User: The target is a PPC domain-containing protein from Synergistota.

Target sequence: MRYSVTEDMAFVRLSDGEELHRSISAACEEYSLDSAIIVGGLGMAREIIFGWYTGKEYIRERFEGTFEVASLSGDVSMREGALYPHVHAVFNGMDHASLGGHVLKVVTFHNLEVFIRPLRSIRLNREFDGWMEAIVPEKR

Starting minibinder: SPRTVSDEALRQLERNVEILAAKLRERVGRGSELARERLDEFERLAEAYFAARDAGGADPEALYRAYKALQRHSTFAKLEIEIGEID

Modelled complex:
């Protein structure tokens, strides 16, 4: 993994086999970022785990193959005292069929490029609101 | 100058120490060796954190380092739970 962080931007390049959430979390930890916007990502994936909230539980579904990352975005917040990258993405296989949703794991195939905007004047913290762990934004 | 952590961040981490420990203990009870490794390290880091916390403001850099170590461990252990690697 290679990355650079400035006052207003972070870029994270994942190499083959690196996992998205671990890589984003490691970059944020290195630069003491507790709040960020995941502006976008593009590249390729070989393993994806989606999570789906049914109203009572989270269902996990795993896909293996070769996928293009057509869309990727999200945020980084604090949840229960730990960093939480929250990512939604759309992937396409060679037939151009789309898979999309909330991702729990994305393993890079060759290359994945992720653009992140640090939030230095707003802190994002998650609290249970009666239904879900929702962001409570705070001015710093 | 010494690096510091806000009281709110400290309290948030402290409130969640028992929550994460309980999640790991449940999985140890179901036979997860990875959960045992993570729980053992978590307990060591939590002990070091609270020792630094109890020393007060005498060494802000030591408290910062203990906070960051515990927070980092928590981040990756929670990820492993969420994706089913600790199950």
């Amino acid at each position: 993994m290679r990355y650079s962080v400035t006052e207003d931007m972070a870029f994270v390049r994942l190499s083959d086999g690196e996992e998205l959430h671990r890589s984003i979390s490691a970059a944020c930890e290195e630069y003491s970022l507790d709040s960020a916007i995941i502006v976008g990502g593009l590249g390729m994936a070989r393993e994806i785990i989606f999570g789906w909230y049914t109203g009572k539980e989270y269902i996990r579904e795993r896909f293996e193959g070769t996928f293009e990352v057509a869309s990727l975005s999200g945020d980084v917040s604090m949840r229960e005292g730990a960093l939480y990258p929250h990512v939604h993405a759309v992937f396409n296989g060679m037939d151009h069929a789309s898979l999309g949703g909330h991702v729990l794991k994305v393993v890079t195939f060759h290359n994945l490029e992720v653009f992140i905007r640090p939030l230095r004047s707003i802190r994002l913290n998650r609290e249970f609101d009666g239904w879900m762990e929702a962001i409570v934004p705070e001015k710093r | 100058s010494p690096r510091t952590v806000s009281d709110e961040a400290l309290r948030q981490l402290e409130r969640n120490v028992e929550i994460l420990a309980a999640k790991l203990r449940e999985r140890v009870g179901r036979g997860s060796e990875l959960a045992r490794e993570r729980l053992d390290e978590f307990e060591r880091l939590a002990e070091a954190y609270f020792a630094a916390r109890d020393a007060g403001g005498a060494d802000p850099e030591a408290l910062y380092r203990a906070y960051k170590a515990l927070q980092r461990h928590s981040t990756f252990a929670k990820l492993e739970i969420e994706i089913g690697e600790i199950d």

All structures and binding outcomes here are model predictions, not assay measurements.

What happens with binder Asn16 to Arg and Tyr64 to Asp?

Advisor: The design ranks far lower than the start, which remains the incumbent. Asn16 hydrogen-bonds to the backbone of target Glu80, and Tyr64 to target Ser32. The variant has no reliable placement, and neither substitution can be blamed alone.

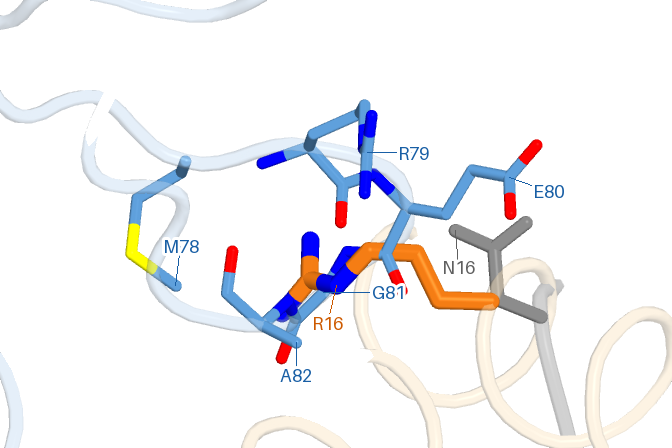
Asn16 to Arg overlaid on the incumbent's pose, with the old side chain gray, the new orange and target Met78 through Ala82 blue. Only one of the repeated predictions is pictured each time, with dashes for its possible hydrogen bonds; the text goes by what most predictions agree on, which may be fewer bonds.

User: And Arg72 to Asp with Lys78 to Asp?

Advisor: Predicted affinity falls sharply, leaving the pose uncertain. Lys78 forms a salt bridge with target Glu80, and Arg72 grazes target Glu29, so both aspartates may face repelling charges.

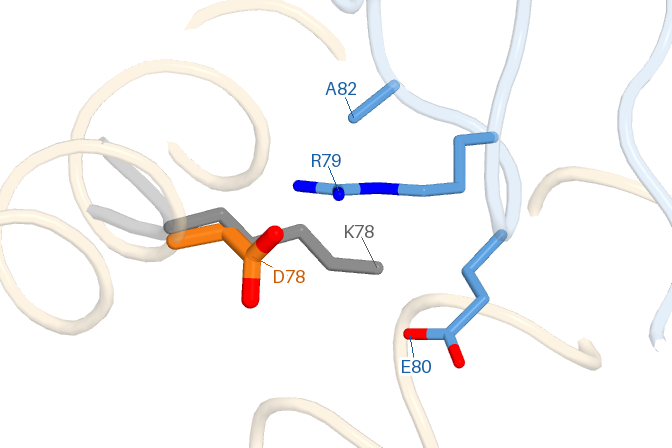
Lys78 to Asp overlaid on the incumbent's pose, near target Arg79, Glu80 and Ala82.

User: What about Phe76 to Asp?

Advisor: It ranks lower. In helix 3, Phe76 lies against target Arg22, Ser25 and Ala26. Losing that packing may matter in this background, but the aspartate cannot be placed reliably.

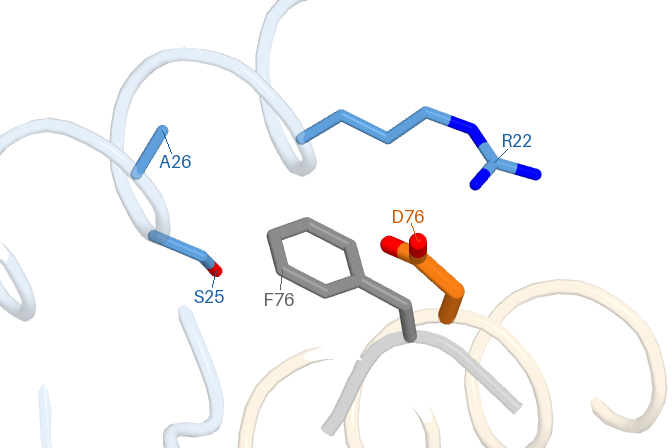
Phe76 to Asp beside target Arg22, Ser25 and Ala26.

User: Gln71 to His?

Advisor: Predicted affinity falls. Gln71 rests on target Met78, whereas histidine meets target Leu83 and hydrogen-bonds to Glu29. Binder Gln12 and Tyr64 lose hydrogen bonds to target Arg123 and Ser32, perhaps outweighing that gain.

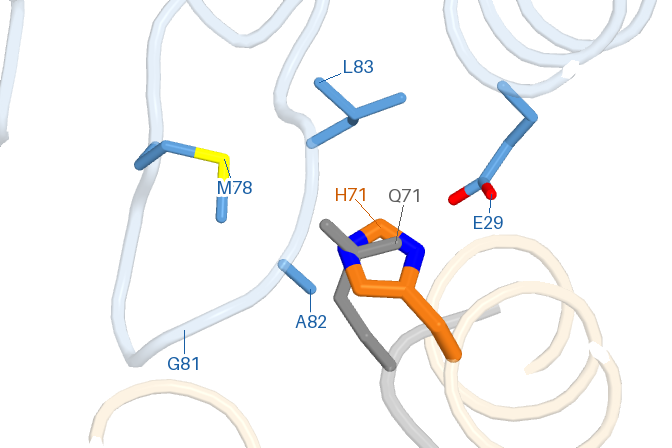
Gln71 to His among target Glu29, Met78 and Leu83.

User: Tyr67 to Phe, Gln71 to Phe and Gly84 to Arg together?

Advisor: This design ranks much lower. In the incumbent, Gln71 contacts target Met78, Tyr67 skims it, and loop residue Gly84 skims target Arg60. Arginine might repel Arg60, but without a dependable pose the cause is unresolved.

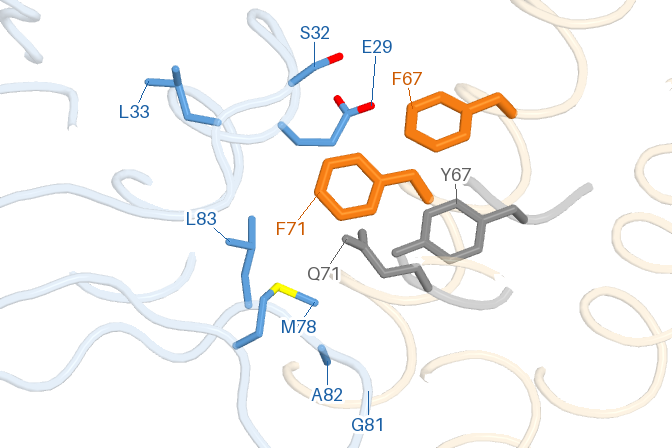
Gln71 to Phe and Tyr67 to Phe near target Glu29, Ser32 and Met78.

User: How do Thr75 to Ile and Lys78 to Asn fare?

Advisor: Predicted affinity falls steeply, and no clear pose emerges. Isoleucine lacks the hydroxyl with which Thr75 can bond to the backbone of target Leu83, and asparagine cannot keep the salt bridge to target Glu80. Either loss could contribute.

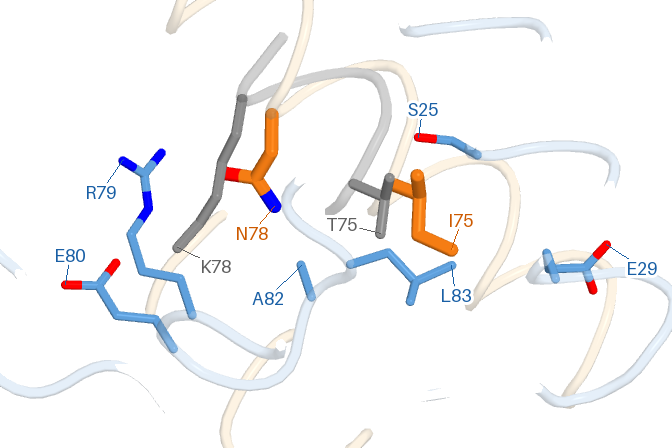
Thr75 to Ile and Lys78 to Asn near target Glu80 and Leu83.

User: Asn16 to Ser with Thr75 to Trp?

Advisor: The pair ranks far lower. Both original residues hydrogen-bond to the target backbone, at Glu80 and Leu83 respectively. Tryptophan may be too bulky there, though the variant's placement is unreliable.

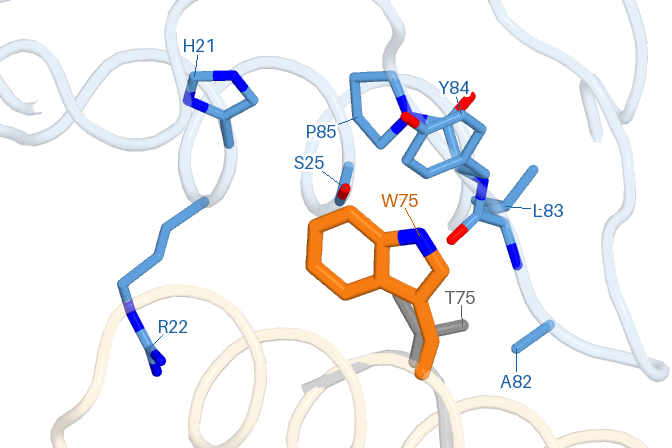
Thr75 to Trp overlaid on the incumbent's pose, near target His21, Ser25 and Leu83.

User: Thr75 to His with Leu79 to Phe?

Advisor: Again predicted affinity falls a long way. Thr75 sits against target Leu83, and Leu79 against target His21 and Arg22. Two rings might crowd this helix face, but no trustworthy pose confirms it.

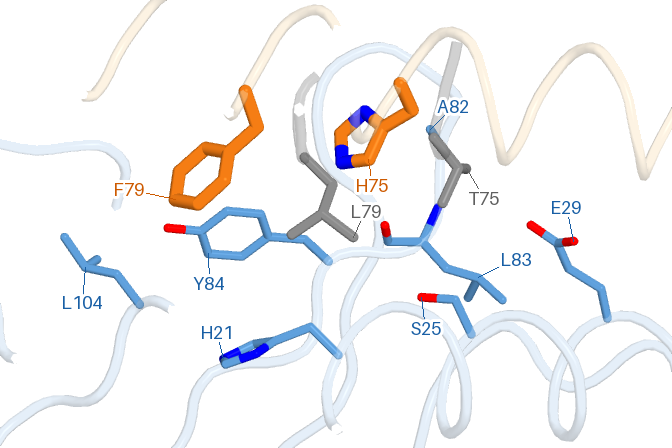
Thr75 to His and Leu79 to Phe near target His21, Ser25 and Leu83.

User: Leu13 to Tyr and Gly84 to Glu?

Advisor: The design ranks far lower, with its position unresolved. Leu13, in helix 1, lies against target Gly81, where tyrosine may not fit. Gly84 hardly reaches target Arg60, and the glutamate's share is unknown.

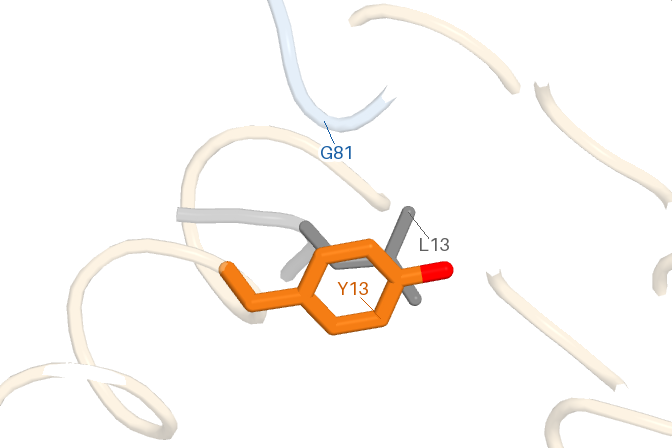
Leu13 to Tyr beside target Gly81.

User: What if Leu13 to Tyr comes with Asn16 to Lys?

Advisor: Predicted affinity falls heavily here too, with no convincing pose. Leu13 and Asn16 meet the target loop at Gly81 and Glu80, so larger side chains plausibly push helix 1 away.

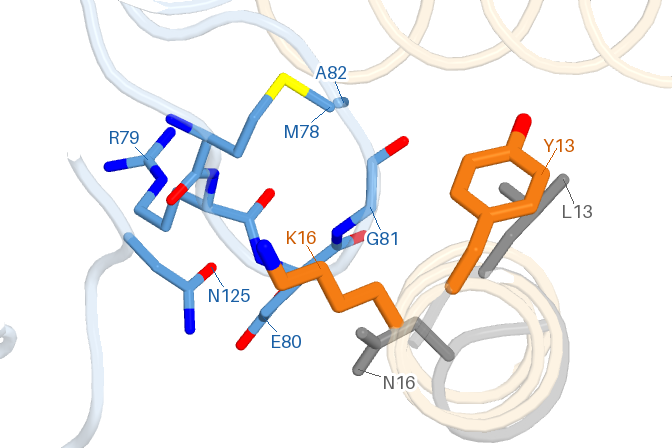
Asn16 to Lys and Leu13 to Tyr overlaid on the incumbent's pose, near target Glu80 and Gly81.

User: Ile83 to Ser?

Advisor: This ranks higher and becomes the incumbent. Ile83, at the end of helix 3, packs against target Leu104 and Lys105, while serine only brushes them. Binder Gln71 and Phe76 also lose packing, so the contacts do not explain the gain.

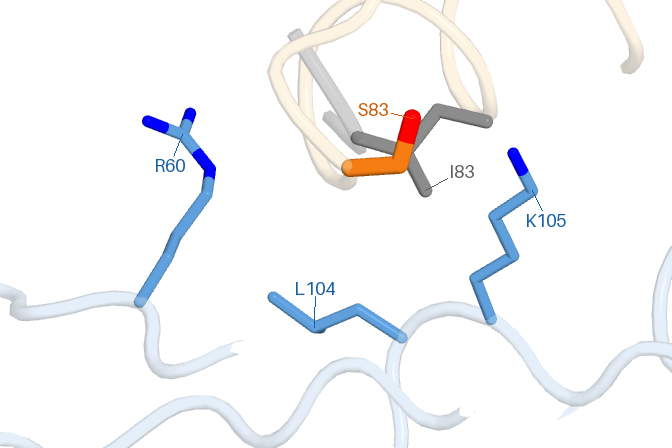
Ile83 to Ser near target Arg60, Leu104 and Lys105.

User: Lys23 to Met with Leu79 to Tyr?

Advisor: Predicted affinity is about level, so the incumbent stays. Tyrosine keeps leucine's contact with target His21, trades Arg22 for Pro85, and hydrogen-bonds to target Ser25 and the Leu83 backbone. Binder Thr75 loses its hold on that same Leu83, possibly offsetting this. Methionine gives up a marginal contact with target Glu80.

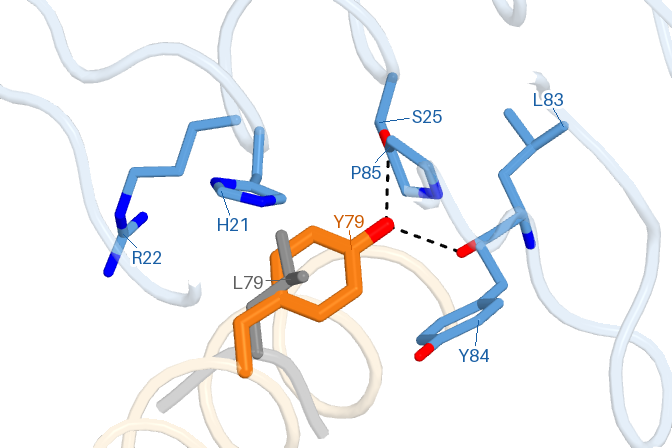
Leu79 to Tyr among target His21, Ser25, Leu83 and Pro85.

User: Asn16 to Ala together with Phe76 to Asp?

Advisor: Predicted affinity rises, and both substitutions carry forward. Ala16 rests on target Gly81 instead of Glu80, while binder Arg15 and Ile19 gain contact with that glutamate. Asp76 keeps phenylalanine's packing against target Arg22 and adds a salt bridge.

Asp76 alone ranks lower in the starting design. Here Phe76 has already lost target Ser25 and Ala26, so replacing it may cost less, or alanine may supply the gain.

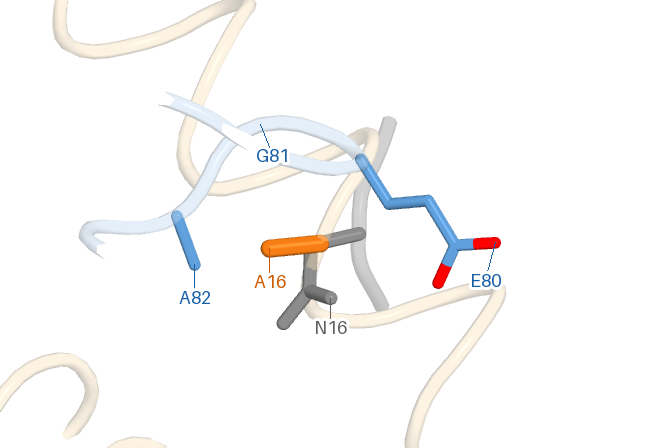
Asn16 to Ala near target Glu80, Gly81 and Ala82, with the old binder overlaid on the new pose.

User: Ile19 to Val?

Advisor: It ranks lower. The shorter side chain scarcely reaches target Glu80, and binder Arg15 also loses its packing there, suggesting a looser fit for helix 1 in this background.

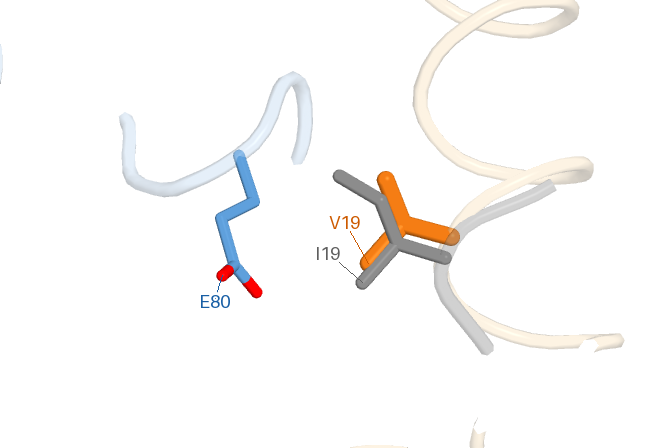
Ile19 to Val beside target Glu80.

User: Arg15 to Lys, Phe42 to Leu and Lys78 to Leu?

Advisor: The combination ranks higher and is the new incumbent. Lys15 keeps the contact with target Glu80, and position 42, in helix 2, has no steady target contact either way. Leu78 only grazes target Ala82, losing lysine's packing there and its bond to the Leu83 backbone.

Binder Lys23 loses a salt bridge to target Glu80, but binder Arg72, Glu80 and Ser83 gain packing against target Ser25, Arg22 and Leu104 respectively. Helix 3 may sit better, though no single substitution can take the credit.

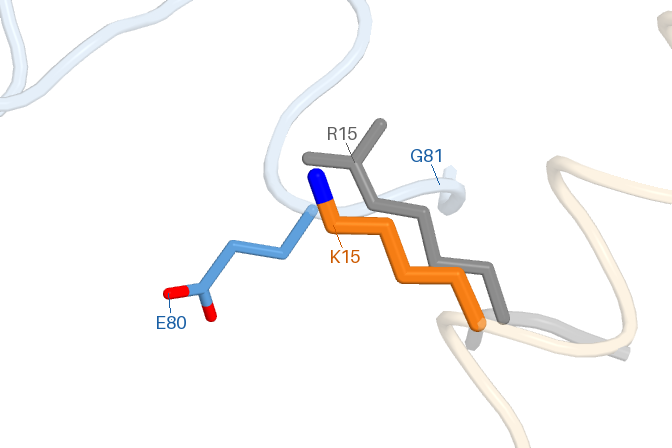
Arg15 to Lys beside target Glu80 and Gly81.

User: What does Ile19 to Val do on this incumbent?

Advisor: The rank is essentially unchanged, and Ile19 stays. Valine now preserves the packing against target Glu80, which may be why it is tolerated.

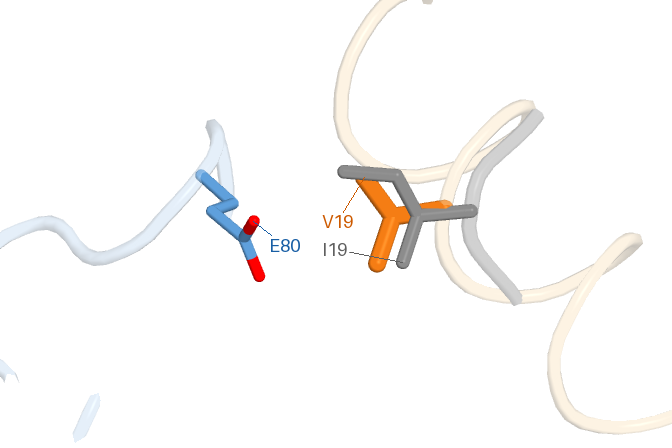
Ile19 to Val with target Glu80.

User: Ile19 to Val plus Lys23 to Arg?

Advisor: Predicted affinity falls. Valine still contacts target Glu80. Lys23 has no steady partner, whereas Arg23 approaches target Arg79. Since valine alone is neutral here, repulsion between the arginines is a likely cause.

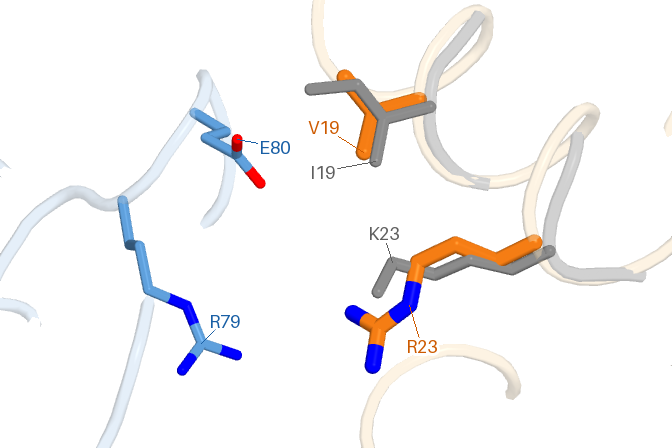
Ile19 to Val and Lys23 to Arg near target Arg79 and Glu80.

User: Ile19 to Val plus Glu33 to Pro?

Advisor: It ranks about even, so the incumbent holds. Valine retains the contact with target Glu80, and neither residue at position 33, in helix 2, steadily touches the target.

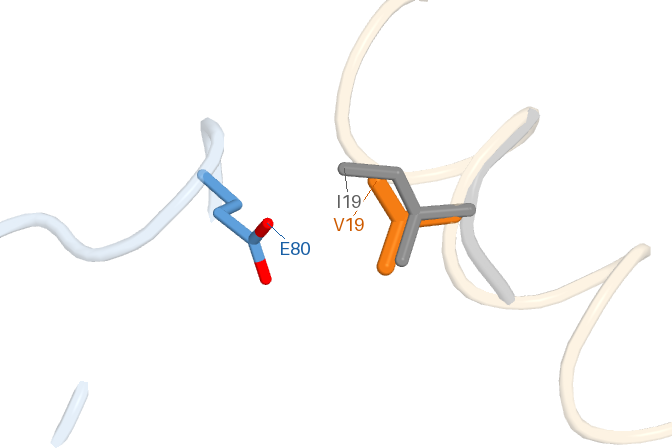
Ile19 to Val next to target Glu80.

User: Which design is best overall?

Advisor: The one carrying Arg15 to Lys, Asn16 to Ala, Phe42 to Leu, Phe76 to Asp, Lys78 to Leu and Ile83 to Ser. It ranks far higher than the start, with a confidently predicted interface.

Final sequence: SPRTVSDEALRQLEKAVEILAAKLRERVGRGSELARERLDELERLAEAYFAARDAGGADPEALYRAYKALQRHSTDALLEIESGEID

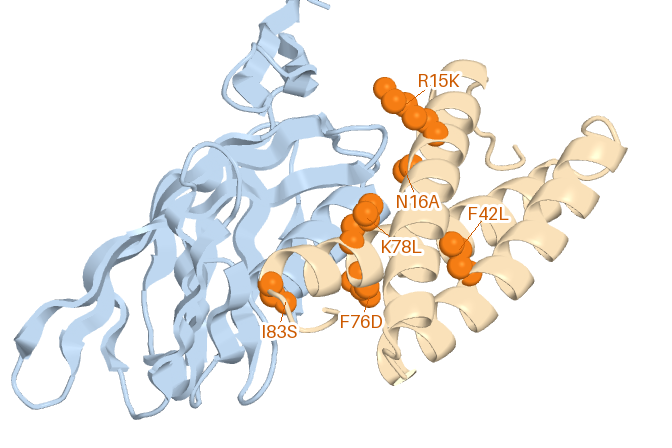
The final complex, with the target pale blue, the binder pale orange and substituted side chains as orange spheres.

User: What does this target want from a binder?

Advisor: The predictions favor complementary charges along helix 3 and the following loop. Binder Asp76 and Glu80 pair with target Arg22, Glu82 with target Arg79, Glu85 with target Lys105, and Arg72 with target Glu29. Binder Lys68 and Thr75 add hydrogen bonds to that Glu29, while Leu79 supplies nonpolar packing against target His21 and Arg22. Serine is preferred to isoleucine at binder position 83.

On helix 1, they favor a close fit to target Glu80 through Ala82, made by small Ala16 with Gln12, Lys15 and aliphatic Ile19. Binder Glu8 pairs with target Arg123.

They disfavor histidine at binder position 71 and arginine at 23. Bulkier residues at 13, 16 and 75, and aspartates at 72 and 78, also look risky, although that evidence comes only from combined substitutions.